The target is adventurous gliding motility protein CglE from a Deltaproteobacteria bacterium.

Target sequence: MLLALLIAATPWLEMSGGPVFVGHGSASGSRGPMARIDLGIPLADRLAVEGWLSGYMSGPARAPGDTAVMSLGAGARFLMARFGSQTGFWAHAGAGWAPYVGYGGRSGPTAFAGALLSFQPFLKRFSLGVEADAYVWSNILGPDSAVGLAVLPYLRCSF

Starting minibinder sequence: SRKKIIFYLKILADMIEIALSVPESDDEDEQSEKNAKKVIKYLDKVLEEDEDLDDSQKKVLRSFKRFIEKNYLNPDPGEFIEFMAVLALN

Folding the sequences together gives this model.
């Protein structure tokens, strides 16, 4: 049974949170929590666009100063595979901007790419899952580019 | 906490098992309604019978139950945000 919710036939709101581990650049070794909000709009059977907002609280000691970083932007999400009627595997990527918030008052571009495993176990239009995303922050966590891995459990509701 | 995460994973696993036991329906709305009724009954049982729940766990479970009661067919974004806020703060 193919469910319209796995195809994302209606707009969704998705909220996630989990750890980030930064492994490149002057901020290498930084870690801390990220929270993400994503609003998606389906364009086709396997394709959606999304608007996103992320907040990363970089750990102390590796970067000077307070390290809360907020980024926002847009992206796209593609359904790569279905496993039965309840489970989907998605890829997504996006780009945006971290305005002046966070490390040293810097601003700059943010981008990510990653994959999501979604599962709709018991309710119409309610899903849960885990995403793993590689993030790049340019001129934000330092004067260079920082690369981090975010592993974020999420809940998603379609409307 | 790790102990609370394990608790919520157990609750989630139980709800999934319950939903899998519900007879399959051709109608998605009917399926969601049947699943919701069973899950709500399970949550009531946990809230009534598990004496080890702290106030935070009870608040999360009651908020999720309320969300399911109102939103099993046509969810409201505001109510989803309310539940997520309760979950995040507890």
């Amino acid at each position: 049974m193919l469910l319209a919710l796995l195809i994302a036939a209606t707009p969704w709101l998705e909220m996630s949170g989990g750890p980030v581990f930064v492994g490149h650049g002057s901020a290498s070794g930084s870690r801390g929590p990220m929270a993400r909000i994503d609003l998606g709009i389906p364009l086709a059977d396997r394709l959606a666009v999304e608007g996103w907002l992320s907040g990363y609280m970089s750990g102390p000691a590796r970067a000077p100063g307070d390290t809360a970083v907020m980024s926002l932007g847009a992206g796209a999400r593609f359904l790569m595979a279905r496993f039965g009627s309840q489970t989907g595997f998605w890829a997504h990527a996006g780009a945006g901007w971290a305005p002046y918030v966070g490390y040293g008052g810097r601003s700059g571009p943010t981008a990510f790419a990653g994959a999501l495993l979604s599962f709709q176990p018991f309710l119409k239009r309610f899903s849960l899952g885990v995403e793993a995303d590689a993030y790049v922050w340019s001129n934000i966590l330092g004067p260079d580019s920082a690369v981090g891995l975010a592993v974020l459990p999420y809940l998603r509701c379609s409307f | 906490s790790r102990k609370k995460i394990i608790f919520y994973l157990k609750i989630l696993a139980d709800m999934i098992e319950i939903a899998l036991s519900v007879p399959e329906s051709d109608d998605e709305d009917e399926q969601s309604e049947k699943n919701a009724k069973k899950v709500i009954k399970y949550l009531d049982k946990v809230l009534e019978e598990d004496e080890d729940l702290d106030d935070s766990q009870k608040k999360v479970l009651r908020s999720f139950k309320r969300f399911i009661e109102k939103n099993y067919l046509n969810p409201d974004p505001g109510e989803f945000i309310e539940f997520m806020a309760v979950l995040a703060l507890n």

All structures and outcomes here are computed, so predictions rather than assays decide each verdict.

Is A19L predicted to reduce binding? The starting design is the first reference, and its A19, in helix 1, rests against target F122.

Result: Yes, it reduces predicted binding, so the reference stays. Leucine reaches target P121 as well as F122, but binder I16 loses F122. The larger side chain may crowd a snug site.

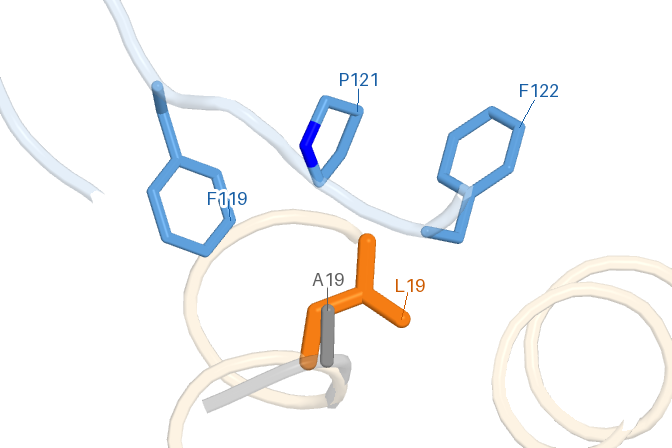
A19L near target F119, P121 and F122, with the old side chain gray, the new one orange and target residues blue. Here and below, any dashes link polar atoms that lie close in one sampled model; the description keeps to bonds found in a majority of the models.

Which is predicted to bind more tightly, the reference or a mutant with A36D, L73F, F80H and L87M? Binder F80, in helix 4, lies against target L13, M15, F126, L155, R156 and C157. Binder A36 grazes target L123, L73 grazes K124 and R125, and L87 grazes L155.

Result: The reference, by far. The mutant has no reliable modelled placement. A polar histidine in the oily F80 site is a plausible cause, but no swap is isolated.

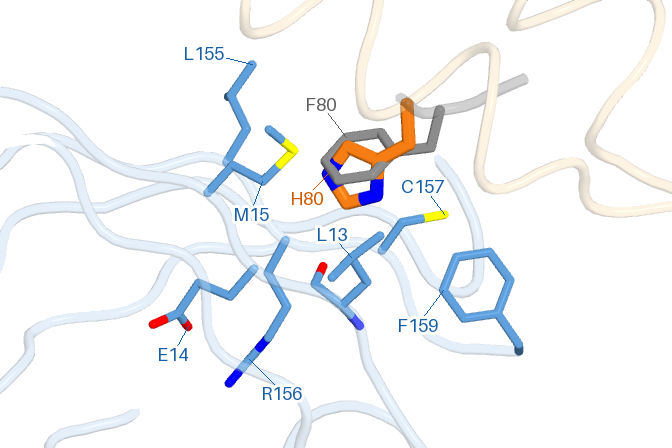
F80H overlaid on the earlier pose, near target L13, M15, L155 and C157.

Do E24R, A36L, P75Y and F83M together damage predicted binding? In the binder's loops, E24 has no lasting contact, while P75 meets target R125, C157 and F159. Binder A36 and F83 only brush target L123 and L155, respectively.

Result: They do, severely, and the binding position becomes uncertain. Replacing the rigid proline might disturb its loop, though the other swaps could be responsible.

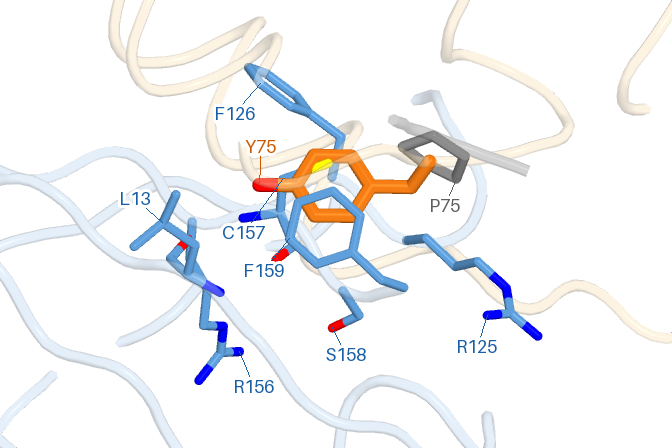
P75Y overlaid on the earlier pose, near target R125, C157 and F159.

Does M15Q weaken predicted binding? Binder M15, in helix 1, leans on target F122.

Result: Yes, it weakens it. Glutamine still touches F122, but binder I16 and F64 lose that ring, and new contacts elsewhere do not compensate. A polar amide probably suits this hydrophobic cluster less well than methionine.

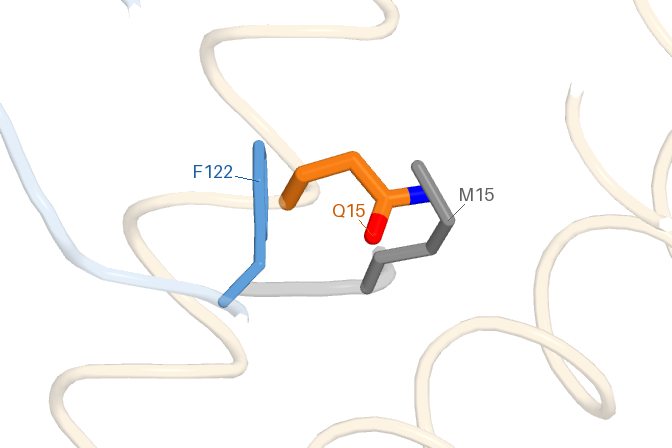
M15Q beside target F122.

Which should bind more tightly in the prediction, the F80E mutant or the reference? This swap alone replaces the binder ring lying on the target's strands around M15, F126 and L155.

Result: The reference, by a wide margin. The mutant cannot be placed with confidence. Glutamate removes a broad nonpolar surface and would bury a charge, which suggests that F80 is an anchor.

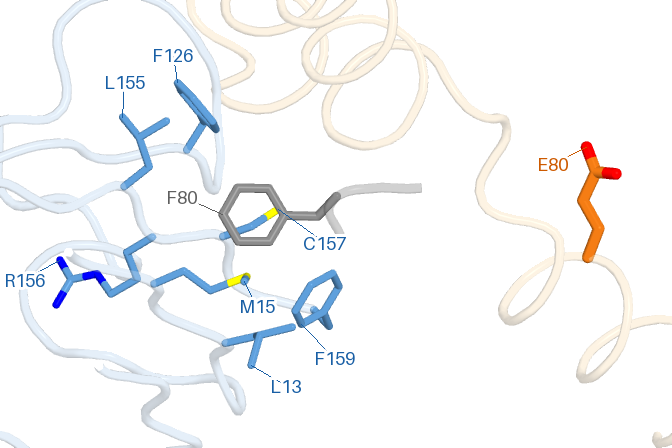
F80E overlaid on the earlier pose, near target M15, F126 and L155.

Is I68V expected to harm binding? Binder I68, in helix 3, sits against target L123.

Result: It isn't; predicted binding improves, and this mutant becomes the reference. Valine keeps the L123 contact with one carbon fewer. It may fit more comfortably, though the contacts do not explain the gain.

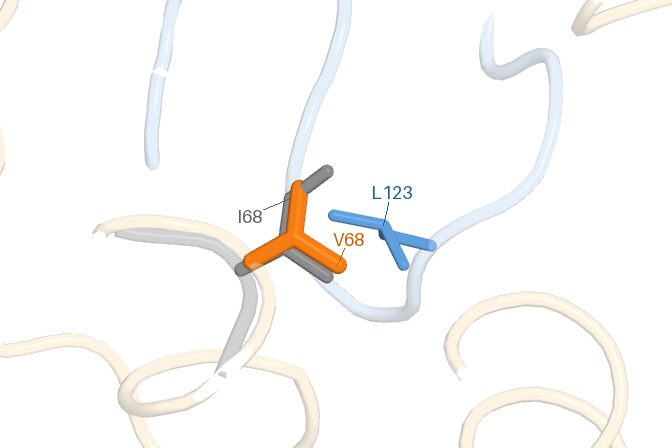
I68V beside target L123.

Does N35D lower predicted binding? Binder N35, in helix 2, touches target F122 and hydrogen-bonds to its backbone.

Result: Yes, it lowers it. Aspartate keeps the packing but loses the hydrogen bond. Asparagine's amide can donate to a backbone carbonyl and a carboxylate cannot, which likely explains the drop.

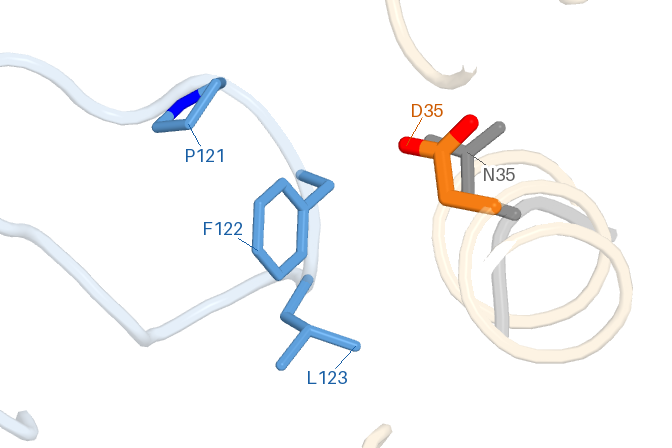
N35D near target P121, F122 and L123.

Between the reference and a mutant with I16L, V39L, P75S and P77A, which has the stronger predicted binding? Binder I16 contacts target F119 and P121, and binder V39 contacts F122. The binder's P75 meets target R125, C157 and F159, while P77, in helix 4, also meets F159.

Result: The reference, by a long way. No dependable pose emerges for the mutant. Losing both prolines may loosen the approach to helix 4, but the leucines could also matter.

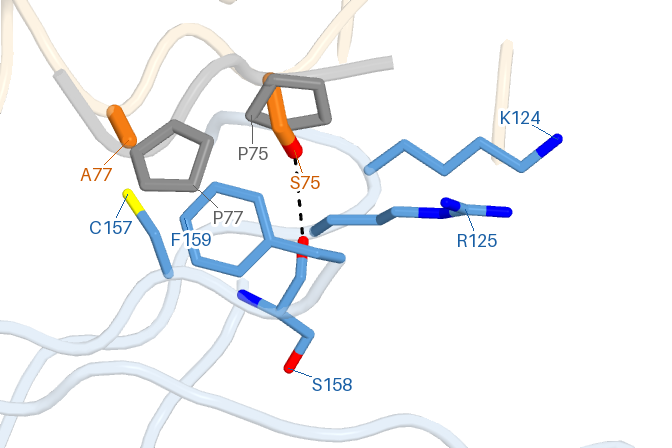
P75S and P77A near target R125, C157 and F159.

Does L12R damage modelled binding? Binder L12, in helix 1, nestles against target L128.

Result: It does; modelled binding suffers. Arginine hydrogen-bonds to the backbone of target G129 and Y154, and binder I16 shifts from P121 to L128. Binder N35 and F64 lose packing on target F122. The new bonds apparently do not repay the disturbed packing.

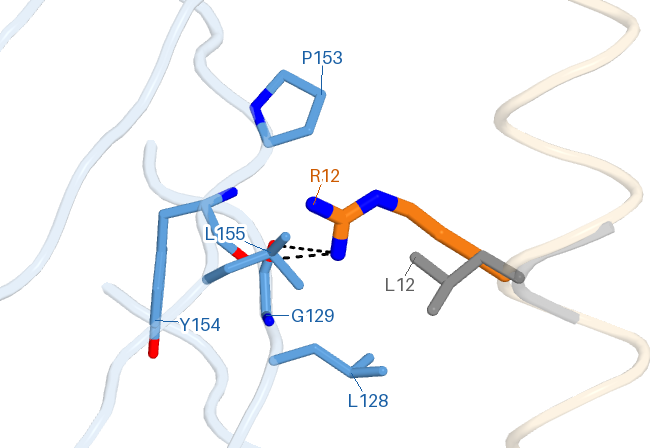
L12R near target L128, G129 and Y154.

Is F64Y predicted to reduce binding? Binder F64, in helix 3, presses on target F122 and F126.

Result: Yes, sharply. Tyrosine only skims F122, L123 and F126, and nearby binder contacts rearrange. Its hydroxyl probably finds too little room or no partner among these nonpolar side chains.

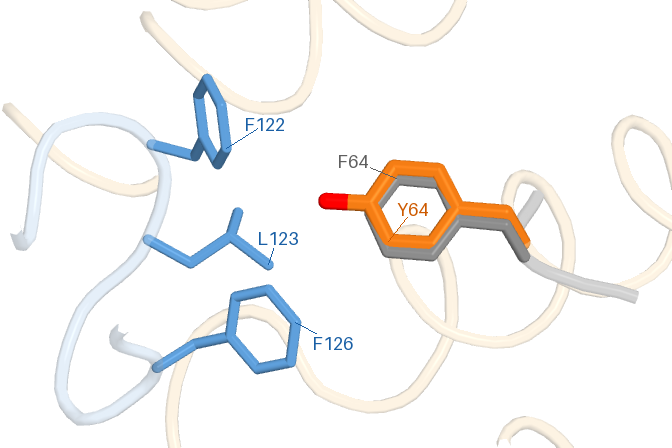
F64Y near target F122, L123 and F126.

Which is expected to bind more tightly, the A19I mutant or the reference? This again replaces the binder alanine facing target F122.

Result: The reference is. Isoleucine keeps the contact, but binder M15 loses F122. As with leucine, extra bulk here seems to displace a neighbour from the ring.

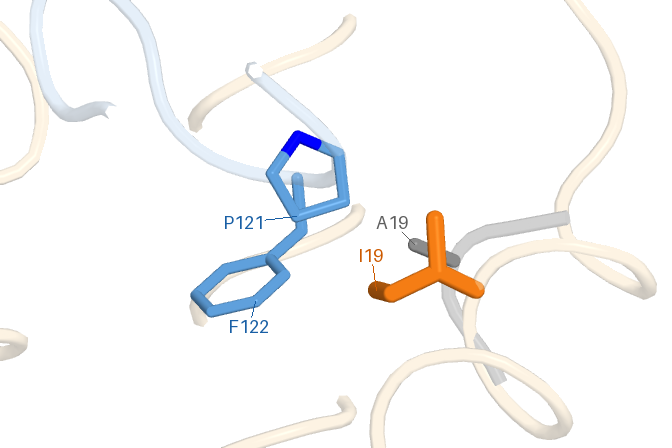
A19I near target P121 and F122.

Does L87E hurt predicted binding? Binder L87, in helix 4, makes only glancing contact with target L155.

Result: It does, badly. Glutamate touches L155 just as lightly, so the contacts do not account for the loss. A charge beside the hydrophobic patch may be costly.

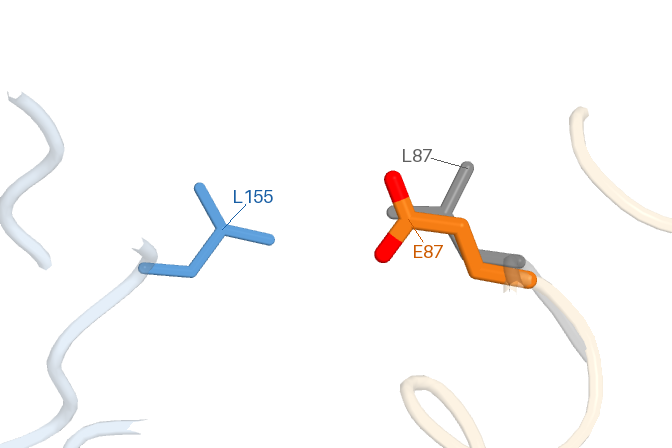
L87E beside target L155.

Does V39I reduce predicted binding? Binder V39, in helix 2, rests on target F122.

Result: No, it increases it, and this mutant is the new reference. Isoleucine retains F122, which gains a contact with binder L12 and loses one with binder F64. The added carbon may fill space around the ring.

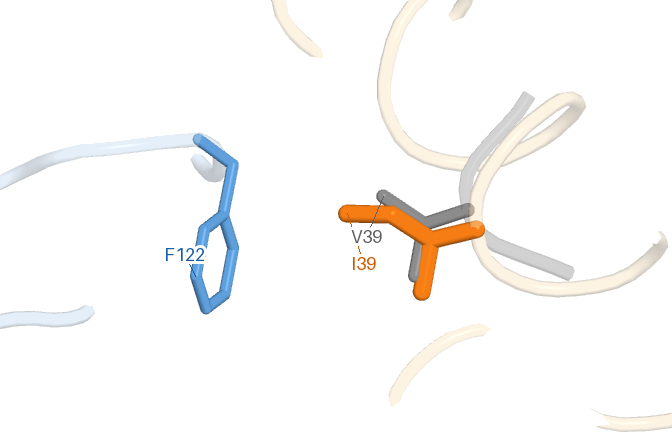
V39I beside target F122.

Which does the prediction favor, the reference or a mutant with E28D, F67L, P75R and F83Q? Binder E28 lies against target K124, and binder F67 against F126. Binder P75 meets target R125, C157 and F159, while binder F83 brushes L155.

Result: The reference, overwhelmingly. The mutant's position is unresolved. Arginine at binder position 75 could repel target R125, and lost aromatic rings could weaken packing, but these effects cannot be separated.

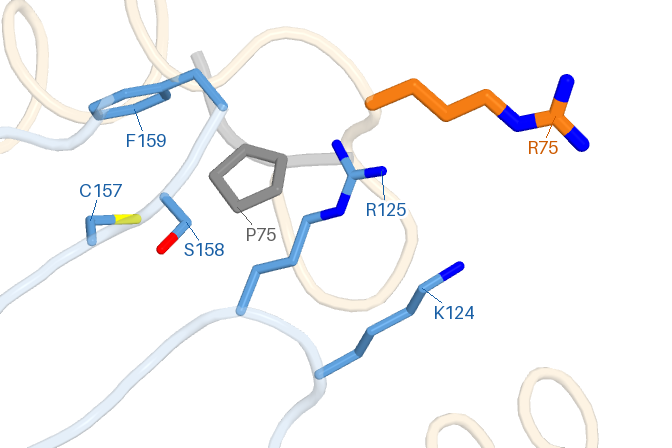
P75R overlaid on the earlier pose, near target R125, C157 and F159.

Do L20K, I40V, Q57M and F67Y together damage predicted binding? Binder F67, in helix 3, contacts target F126. L20, I40 and Q57, in binder helices 1, 2 and 3, have no persistent target contact.

Result: They don't; predicted binding improves, and the reference takes on all four swaps. Tyrosine keeps F126, the other three remain off the interface, and binder F80 loses a contact with target F159. The contacts offer no clear explanation, and no single swap can take credit.

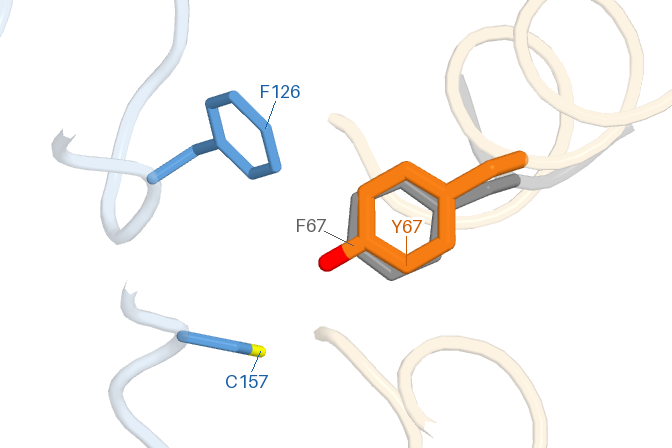
F67Y near target F126 and C157.

Is N35T expected to weaken binding? It replaces the binder asparagine that touches target F122 and hydrogen-bonds to its backbone.

Result: Yes, greatly. Threonine touches F122 without the hydrogen bond. Binder E28 and S32 also lose their packing on target K124, and S32 loses its bond to that residue's backbone. With N35D, this suggests that the amide helps hold helix 2 against the target loop.

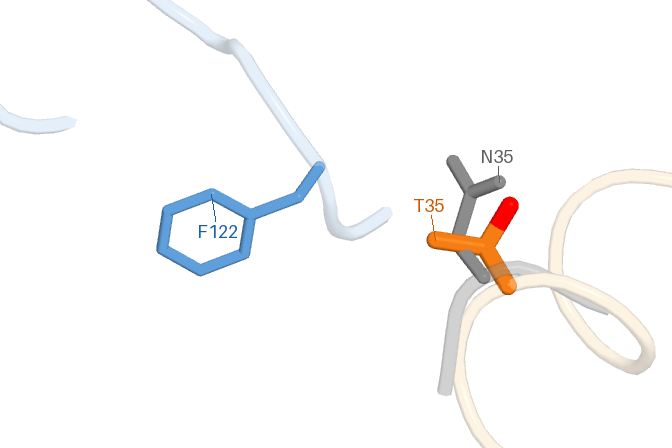
N35T beside target F122.

The best design carries L20K, V39I, I40V, Q57M, F67Y and I68V. It is predicted to bind far better than the start, with a confidently modelled interface.

Final sequence: SRKKIIFYLKILADMIEIAKSVPESDDEDEQSEKNAKKIVKYLDKVLEEDEDLDDSMKKVLRSFKRYVEKNYLNPDPGEFIEFMAVLALN

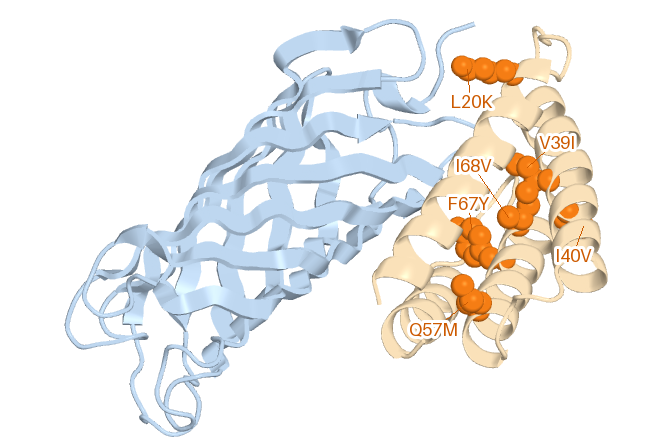
The final complex, with the target pale blue, the binder pale orange and the changed side chains as orange spheres.

The predictions favor a close hydrophobic fit around the target's F119 to F126 stretch. Binder L12, M15, I16, A19 and I39 surround target F122, with small alanine preferred at 19 and isoleucine over valine at 39. Valine at binder position 68 suits target L123. Against target F126, binder position 64 prefers phenylalanine, while 67 accommodates tyrosine.

The target's strands favor a nonpolar face on helix 4, centred on binder F80 and flanked by I81 and M84. Binder P75 and P77 line the target's C-terminal end, although they were only changed alongside other residues.

Among polar contacts, the predictions favor asparagine at binder position 35 for its bond to the target F122 backbone. Binder S32 bonds to the backbone of target K124 and binder D29 forms a salt bridge with its side chain, though neither was varied. The changes to avoid are charges at binder positions 12, 80 and 87, a polar amide at 15, bulk at 19, a hydroxyl at 64 and loss of the amide at 35.